# Changing a minibinder against a DinB superfamily protein, one residue at a time

The target is a DinB superfamily protein from Actinomycetes, possibly a single domain of it. Its binding site combines helices bearing tryptophans, histidines and charged residues with an aspartate-rich stretch and an arginine-containing loop.

Target sequence: MTWTAPAVNRGDFPFGDDEGASLEAYLDFHRATLLLKCGGLTGEQLASRPLPSTSLTLLGLVRHLAENERWWFRRNFDKQAALGDLYCSQEHPDGDFDLGNAAGAREDFAVYTREVELARQVTLGRSLGEEFPGRTRNLTLRWVYLHMLEEYARHNGHADLLREAIDGRTGE

Starting minibinder, 68 residues: RRRDRRIDFSRLTPEEAREYLREEFDLDDDDAEIFLRRARRTGQRTVDDFIDLVPSPAFARIADKLLR

This is the structural model for those sequences.
């Protein structure tokens, strides 16, 4: 049986009173949405470029968001500065998008899932106001959640169109 | 003199954006292409956005030029 991306059960839209819990639940909703758009597709479909106007692929989005999870939550917020990049390099600055392929898709999904779990672990119990140094200014955990929500919302819009172009499936 | 890092280069033609990066930040055409390709894929619209938002030390050489 050819490997396909796992089906994902995305729960109901999160409502909540606590700001930190709401930010995390809303981020988890978008994390699940990305995987929902990939569900049931083969590595070949995930690595395809189905829109002539862009070189974006669903697999590239998964790889890119794994890199962002690692960069923002673990390398920067939690100061794990010794972690290397997953996919990007001096030789291939866009390696997250450019180097994905069908044969590696199963591993790329496992990596994404691990980075999300590790991001949850490093944020557990931390204050939204906790600061850390960015490149040009101090940033907060709150800011990281908001930026990651922006990243996911933008790329899930891309994923909607990519999925529809692959097999006609629609929906948020 | 302060460099204008807030010009929205997504509103420029590719040639205008390369010229802006060359004139204001001394990025040669190769570095400007790396910058613009990454920024387009990841949604940055200004040099400030790129410096603050683009992950990875893989872009460190370009980031250093933009901060000078």
């Amino acid at each position: 049986m050819t490997w396909t991306a796992p089906a994902v059960n995305r729960g109901d839209f999160p409502f909540g009173d606590d700001e930190g819990a709401s930010l995390e639940a809303y981020l988890d909703f978008h994390r699940a949405t990305l995987l929902l758009k990939c569900g049931g597709l083969t590595g070949e479909q995930l690595a395809s470029r189905p829109l002539p106007s862009t070189s974006l692929t669903l697999l590239g989005l998964v790889r890119h968001l794994a890199e962002n999870e690692r960069w923002w939550f673990r390398r920067n917020f939690d100061k794990q500065a010794a972690l290397g990049d997953l996919y990007c390099s001096q030789e291939h600055p866009d390696g997250d998008f450019d180097l994905g392929n069908a044969a590696g898709a199963r591993e790329d999904f496992a990596v994404y899932t691990r980075e999300v779990e590790l991001a949850r672990q490093v944020t557990l119990g931390r204050s939204l106001g906790e600061e850390f140094p960015g490149r040009t200014r101090n940033l907060t955990l709150r800011w990281v959640y908001l930026h990651m929500l922006e990243e996911y919302a933008r790329h899930n819009g891309h994923a909607d169109l990519l999925r529809e172009a692959i097999d006609g499936r629609t929906g948020e | 003199r302060r460099r204008d890092r807030r010009i929205d280069f997504s509103r420029l033609t590719p040639e205008e954006a390369r010229e802006y990066l060359r004139e204001e930040f001394d990025l040669d055409d190769d570095d400007a292409e790396i910058f613009l390709r990454r920024a387009r894929r990841t949604g940055q619209r200004t040099v400030d956005d790129f410096i603050d938002l683009v992950p990875s030390p893989a872009f460190a050489r370009i980031a250093d030029k933009l901060l000078r």

All the complex structures here are predicted, and the effects on binding are computed from them, not measured. Each design makes one change to the parent sequence, meaning the best sequence so far.

## 1. Arg38Met

Arg38, in binder helix 3, forms salt bridges with target Asp94 and Asp96. For Arg38Met, the predicted outcome is a large loss of affinity. The variant cannot be placed reliably on the target. Methionine is long but uncharged, so the binder probably loses an electrostatic anchor.

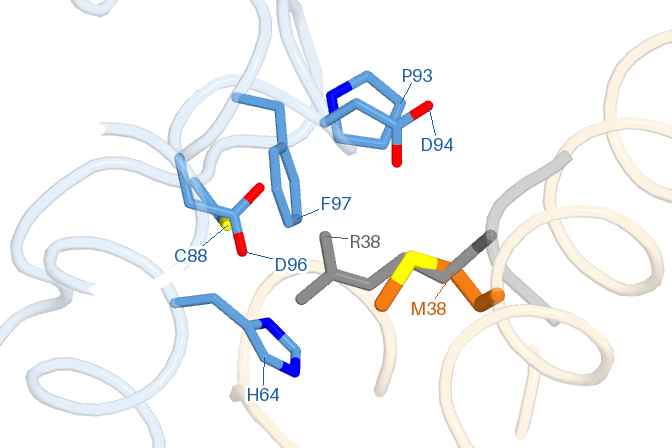
Arg38Met, with the old side chain in gray, the new one in orange and target residues, including Asp94, Asp96 and Phe97, in blue. In every panel, a dashed line is a polar contact in that particular model; a bond that most other predictions lack is treated as absent in the text.

## 2. Ala63Ile

Ala63, in binder helix 5, makes no consistent contact with the target. In the Ala63Ile variant, modelled binding is stronger than in the parent sequence.

Isoleucine reaches target Arg135, and its larger nonpolar surface plausibly helps cover that side chain. Binder Thr42, Pro55 and Ser56 also gain packing against target Phe97, Asn68 and Cys88, respectively, while binder Asp52 loses its packing against target Thr136. The change is carried forward.

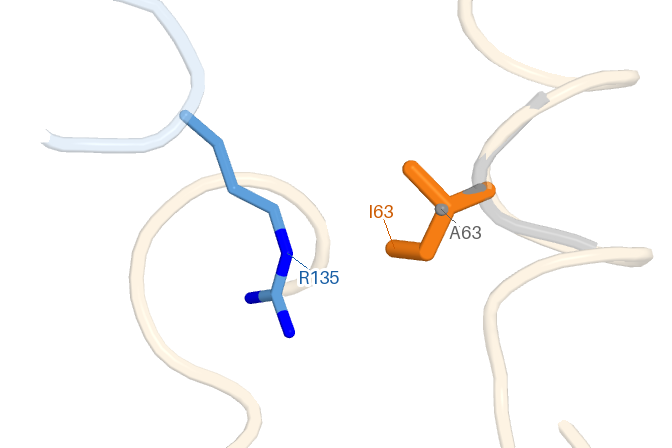
Ala63Ile beside target Arg135.

## 3. Gln44His

Gln44 sits in a binder loop and only grazes target Glu151. With Gln44His, the binder is expected to bind about as before. Histidine finds no lasting partner, which suggests a peripheral position. Binder Arg37 gains a salt bridge to target Asp94 and binder Arg38 settles against target Phe97, without evident benefit. Gln44 stays.

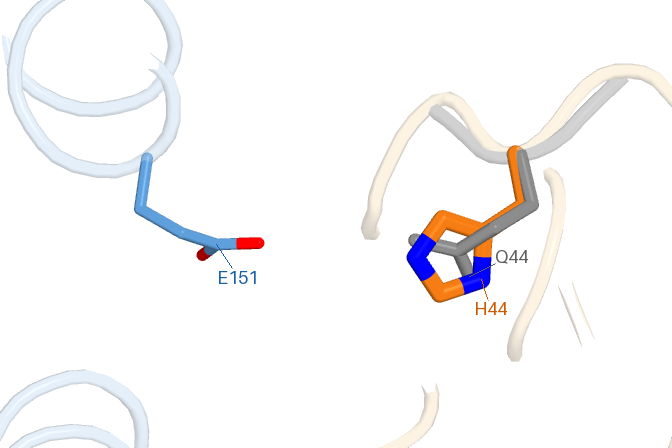
Gln44His with target Glu151.

## 4. Asp52Asn

Asp52, in binder helix 4, hydrogen-bonds to target Thr136 and forms a salt bridge with target Arg137. The computed effect of Asp52Asn on binding is essentially null.

Asparagine gives up the salt bridge but keeps the hydrogen bond and rests against Thr136, while a few contacts shift elsewhere. Hydrogen bonding may therefore matter more here than negative charge. The parent sequence keeps aspartate.

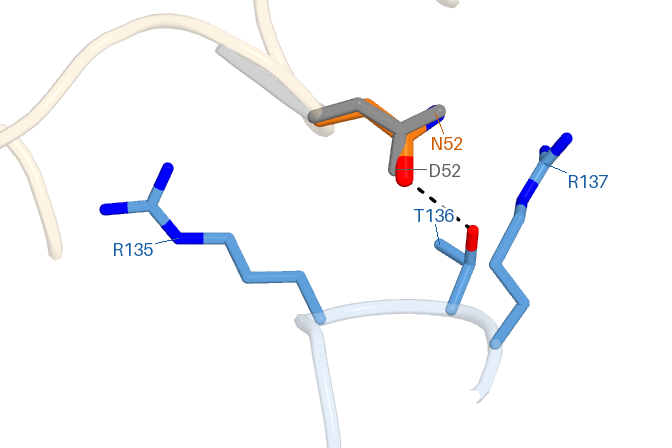
Asp52Asn with target Arg135, Thr136 and Arg137.

## 5. Gly43Arg

Gly43, in the loop after binder helix 3, lies just within reach of target Arg154. For Gly43Arg, the prediction is a loss of affinity. The new arginine presses against Arg154, and the packing that binder Thr42, Pro55 and Ser56 gained in design 2 disappears. Charge repulsion, added bulk or the loss of glycine's backbone freedom could each contribute.

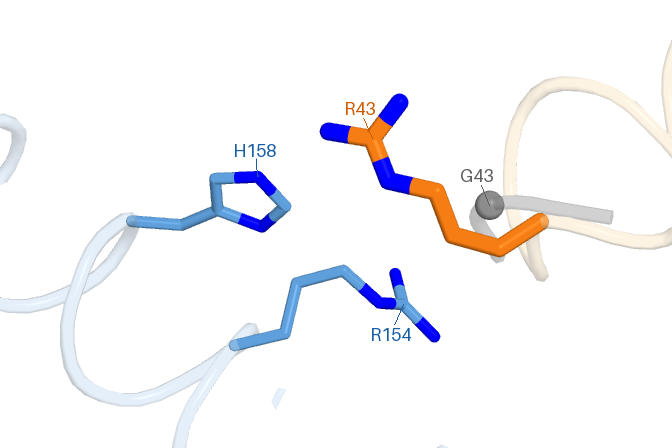
Gly43Arg with target Arg154 and His158.

## 6. Arg38Met

This time the change is made in the parent sequence carrying Ile63, where binder Arg38 still pairs with target Asp94 and Asp96. In this variant, predicted binding is far weaker than in the parent sequence. Again no dependable binding arrangement emerges, so Ile63 apparently cannot make up for the missing arginine.

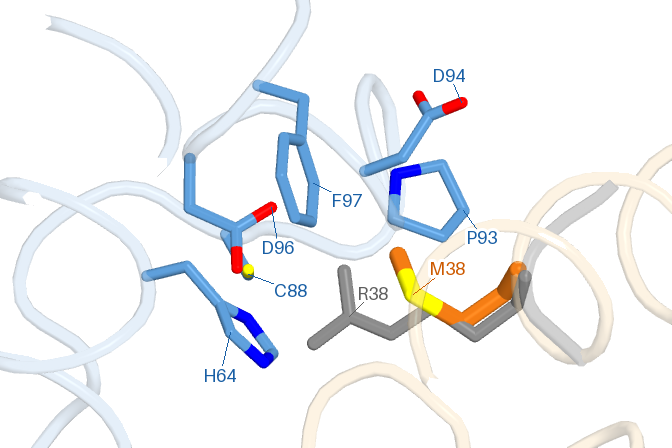
Arg38Met with target Pro93, Asp94, Asp96 and Phe97.

## 7. Asp52Glu

Binder Asp52, which contacts target Thr136 and Arg137, is lengthened by a methylene group. With Asp52Glu, the binder is predicted to bind the target more readily.

Glutamate keeps the hydrogen bond and the salt bridge, adds hydrogen bonds to the backbone of target Arg135 and Thr136, and lies against Arg135. The extra reach seems to bring the carboxylate up to the loop's main chain. Glu52 joins the parent sequence.

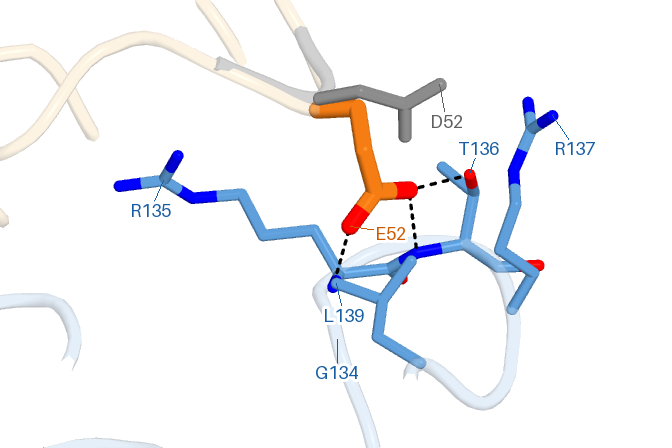
Asp52Glu with the target loop from Gly134 to Arg137, and Leu139.

## 8. Arg37Ala

Arg37, in binder helix 3, forms a salt bridge with target Asp98. The modelled effect of Arg37Ala on binding is unfavorable. Alanine loses that pairing and merely brushes target Asp94. Removing a positive charge likely worsens the match to this acidic patch, and Arg37 stays.

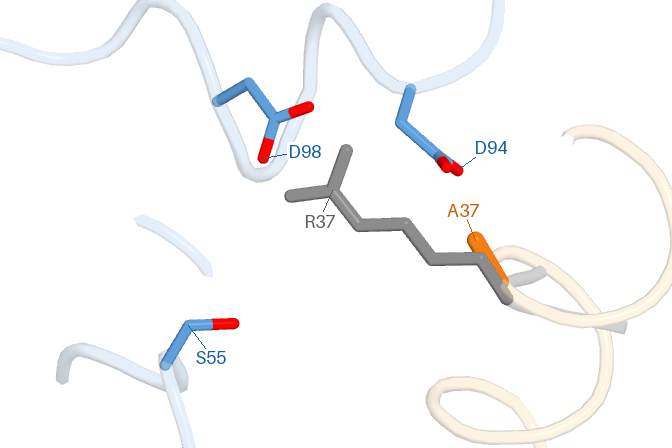
Arg37Ala with target Ser55, Asp94 and Asp98.

## 9. Gly43Gln

Binder Gly43, in marginal contact with target Arg154, now receives a neutral side chain. The predicted outcome of Gly43Gln is reduced affinity. Glutamine leans on Arg154 as arginine did, so repulsion alone cannot explain both results. More likely, this loop has little spare room or needs a conformation that suits glycine.

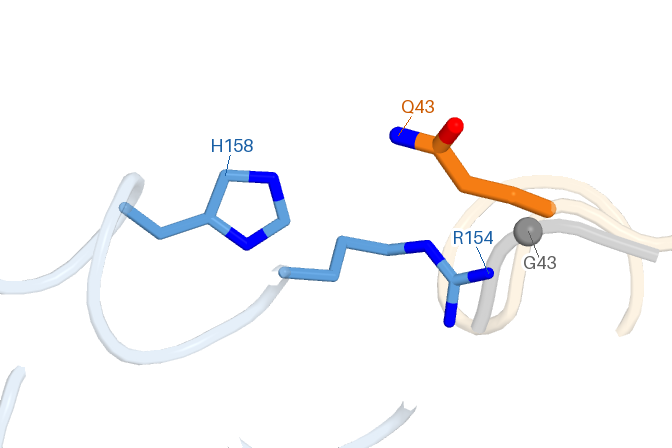
Gly43Gln with target Arg154 and His158.

## 10. Glu52Ile

Binder Glu52 makes hydrogen bonds to target Arg135 and Thr136 and a salt bridge to target Arg137. In the Glu52Ile variant, computed binding is much weaker than in the parent sequence. Isoleucine contacts target Trp143 instead. Its side chain cannot hydrogen-bond, and the hydrophobic contact appears to be a poor exchange for the polar network.

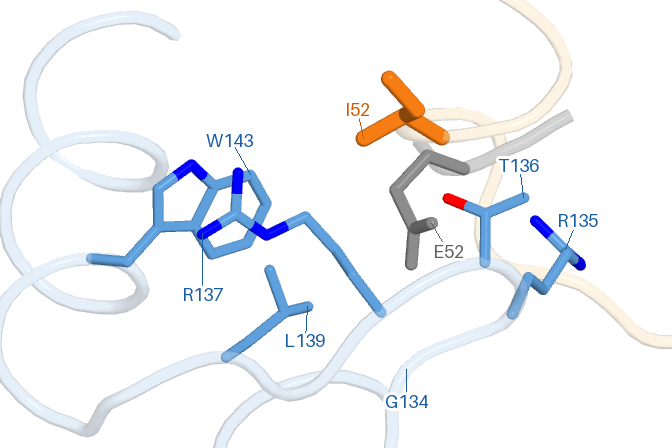
Glu52Ile with target Arg135, Thr136, Arg137 and Trp143.

## 11. Arg41Ala

Arg41, in binder helix 3, forms salt bridges with target Asp94 and Asp98, hydrogen-bonds to target Ser55 and lies against target Phe97. With Arg41Ala, the binder is expected to bind far less readily.

Alanine only skims target Phe97 and His155, and binder Thr42 also loses its contact with Phe97. Arginine seems to supply charge, hydrogen bonding and packing together, which a methyl group cannot replace.

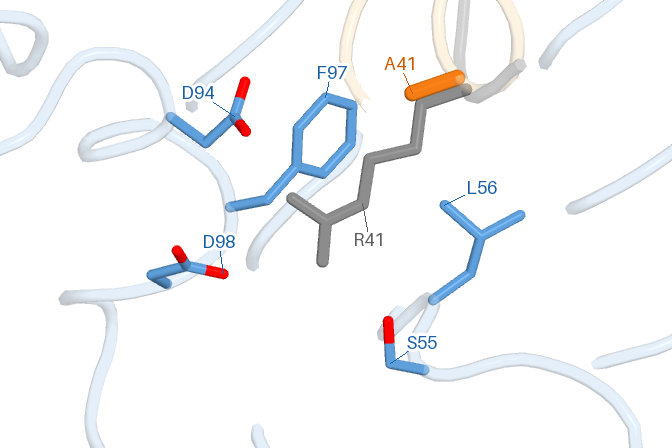
Arg41Ala with target Ser55, Asp94, Phe97 and Asp98.

## 12. Glu52Leu

Leucine now replaces binder Glu52, the polar partner of target Arg135, Thr136 and Arg137. The predicted effect of Glu52Leu on binding is unfavorable. Leucine rests on target Leu139, and binder Thr42 shifts from target Phe97 to His64. The penalty is smaller than with isoleucine, perhaps because leucine suits a helix better, but the hydrogen bonds are still missing.

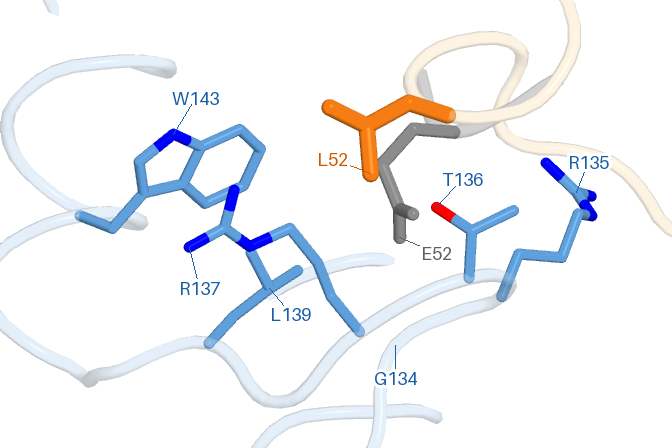
Glu52Leu with target Arg135, Thr136, Arg137 and Leu139.

## 13. Val54Pro

Val54, in the loop after binder helix 4, makes a backbone hydrogen bond to target Arg135. For Val54Pro, the computed outcome is a steep drop in affinity. No convincing complex is found. Proline lacks an amide hydrogen and restricts the backbone, so it may break that bond or distort the loop.

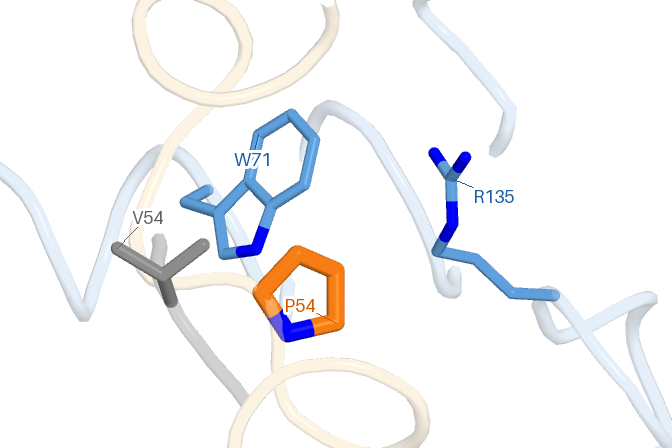
Val54Pro with target Trp71 and Arg135.

## 14. Ile51Trp

Ile51, in binder helix 4, also hydrogen-bonds through its backbone to target Arg135. In the Ile51Trp variant, modelled binding is weaker than in the parent sequence.

Tryptophan keeps that bond and adds packing against target Arg135 and Thr136, but binder Ile63 loses its contact with Arg135. The bulky ring may displace a more useful interaction than it provides.

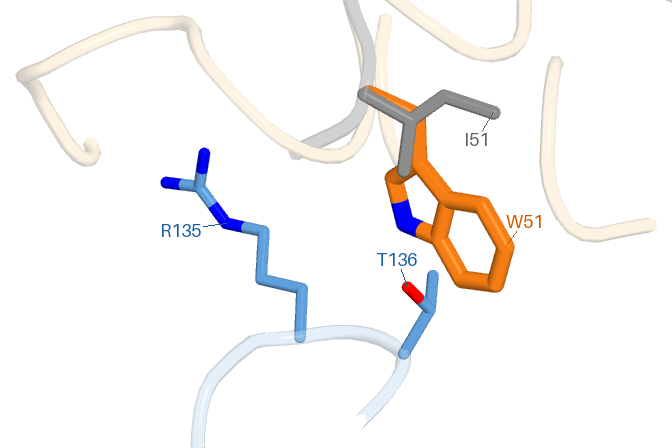
Ile51Trp with target Arg135 and Thr136.

## 15. Glu52Lys

This change reverses the charge of binder Glu52, which engages target Arg135, Thr136 and Arg137. With Glu52Lys, the binder is predicted to bind much less readily. Lysine makes only glancing contact with target Trp72, Arg135 and Thr136, and binder Thr42 leaves target Phe97. The ammonium group cannot accept hydrogen bonds and is probably repelled by the loop's arginines.

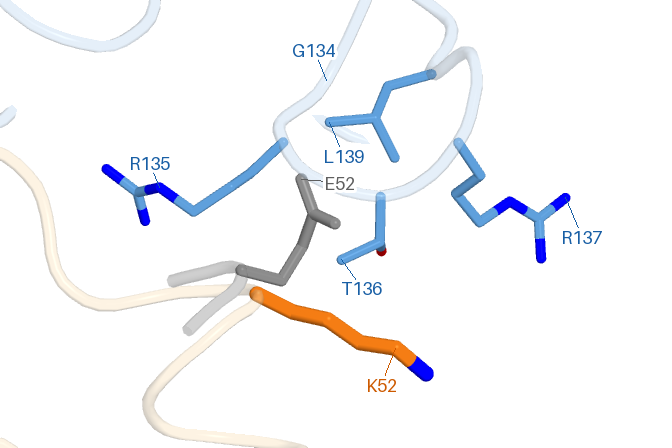
Glu52Lys with target Gly134, Arg135, Thr136 and Arg137.

## 16. Arg38Lys

In the current parent sequence, binder Arg38 pairs with target Asp94 and Asp96 and also rests on target Phe97. The computed effect of Arg38Lys on binding is strongly unfavorable.

Lysine keeps the salt bridges, yet both it and binder Thr42 lack the packing against Phe97. Together with the methionine results, this suggests that the site needs arginine's flat guanidinium group as well as its charge.

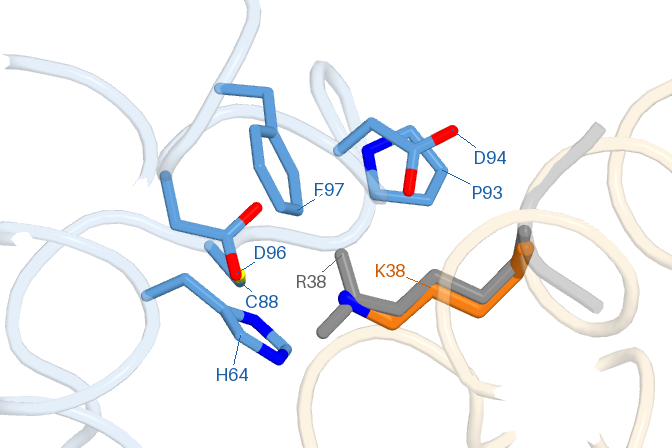
Arg38Lys with target Asp94, Asp96 and Phe97.

## 17. Pro57Asp

Pro57, in the loop before binder helix 5, sits against target Trp71, Arg75 and Asp85. For Pro57Asp, the predicted outcome is a gain of affinity.

Aspartate forms a salt bridge with Arg75 and a backbone hydrogen bond to Asp85, plausibly through the amide hydrogen that proline lacked. Binder Glu52 also gains packing against target Thr136. These gains seem to outweigh the lost proline packing and the nearby negative charge of Asp85. The change is kept.

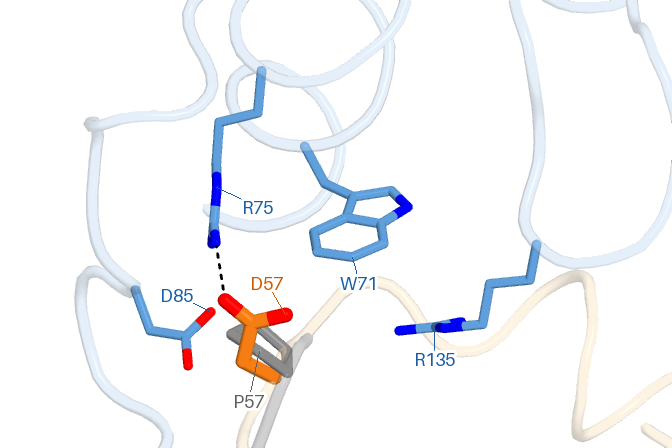
Pro57Asp with target Trp71, Arg75 and Asp85.

## 18. Pro55Leu

Pro55, in the same binder loop, nestles against target Asn68 and Trp71. In the Pro55Leu variant, predicted binding is far weaker than in the parent sequence. The binder's placement becomes too uncertain for contacts to explain the result. Proline's compact ring may both fit this surface and hold the loop in shape, and it stays.

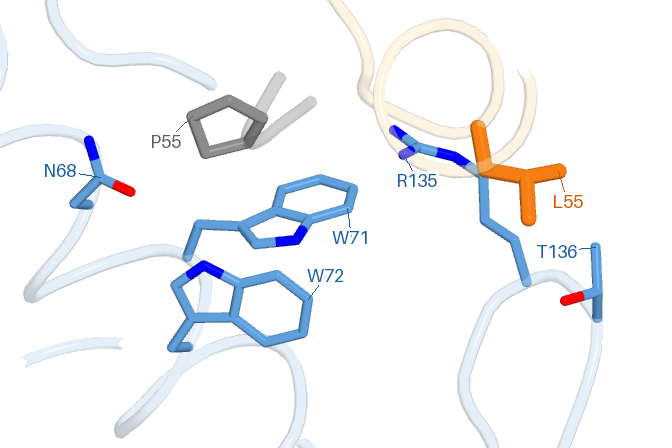
Pro55Leu laid onto the pose of the parent sequence, with target Asn68, Trp71 and Trp72.

## What this target wants from a binder

The best design overall is design 17, which carries Asp52Glu/Pro57Asp/Ala63Ile. It has a confidently modelled interface and is predicted to bind far better than the starting minibinder.

Final sequence: RRRDRRIDFSRLTPEEAREYLREEFDLDDDDAEIFLRRARRTGQRTVDDFIELVPSDAFARIIDKLLR

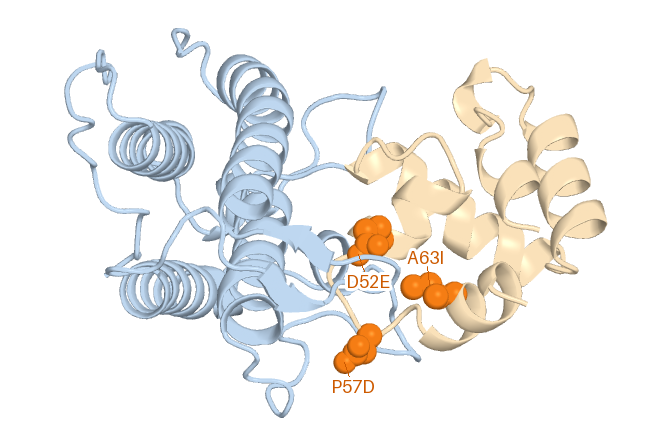
The final complex, with the target in pale blue, the binder in pale orange and the Asp52Glu/Pro57Asp/Ala63Ile side chains as orange spheres.

The predictions favor arginines at binder positions 38 and 41, facing target Asp94, Asp96, Phe97 and Asp98. Arginine is also preferred to alanine at position 37, although its salt bridge is not among the final contacts.

At the target loop around Arg135, they favor a hydrogen-bond acceptor at binder position 52, with glutamate the best of those tried. Backbone hydrogen bonds from binder Ile51, Val54 and Ser56, plus packing from Ile63, complete the hold on that loop. Nearby, binder Pro55 suits target Trp71, and binder Asp57 complements target Arg75. Binder Leu53 lies against target Trp72, Trp143 and His147, but no substitution tests it.

On the binder, the predictions argue against hydrophobic or positive residues at 52, long side chains at 43, tryptophan at 51, proline at 54 and leucine at 55. They also disfavor replacing Arg38, even with lysine.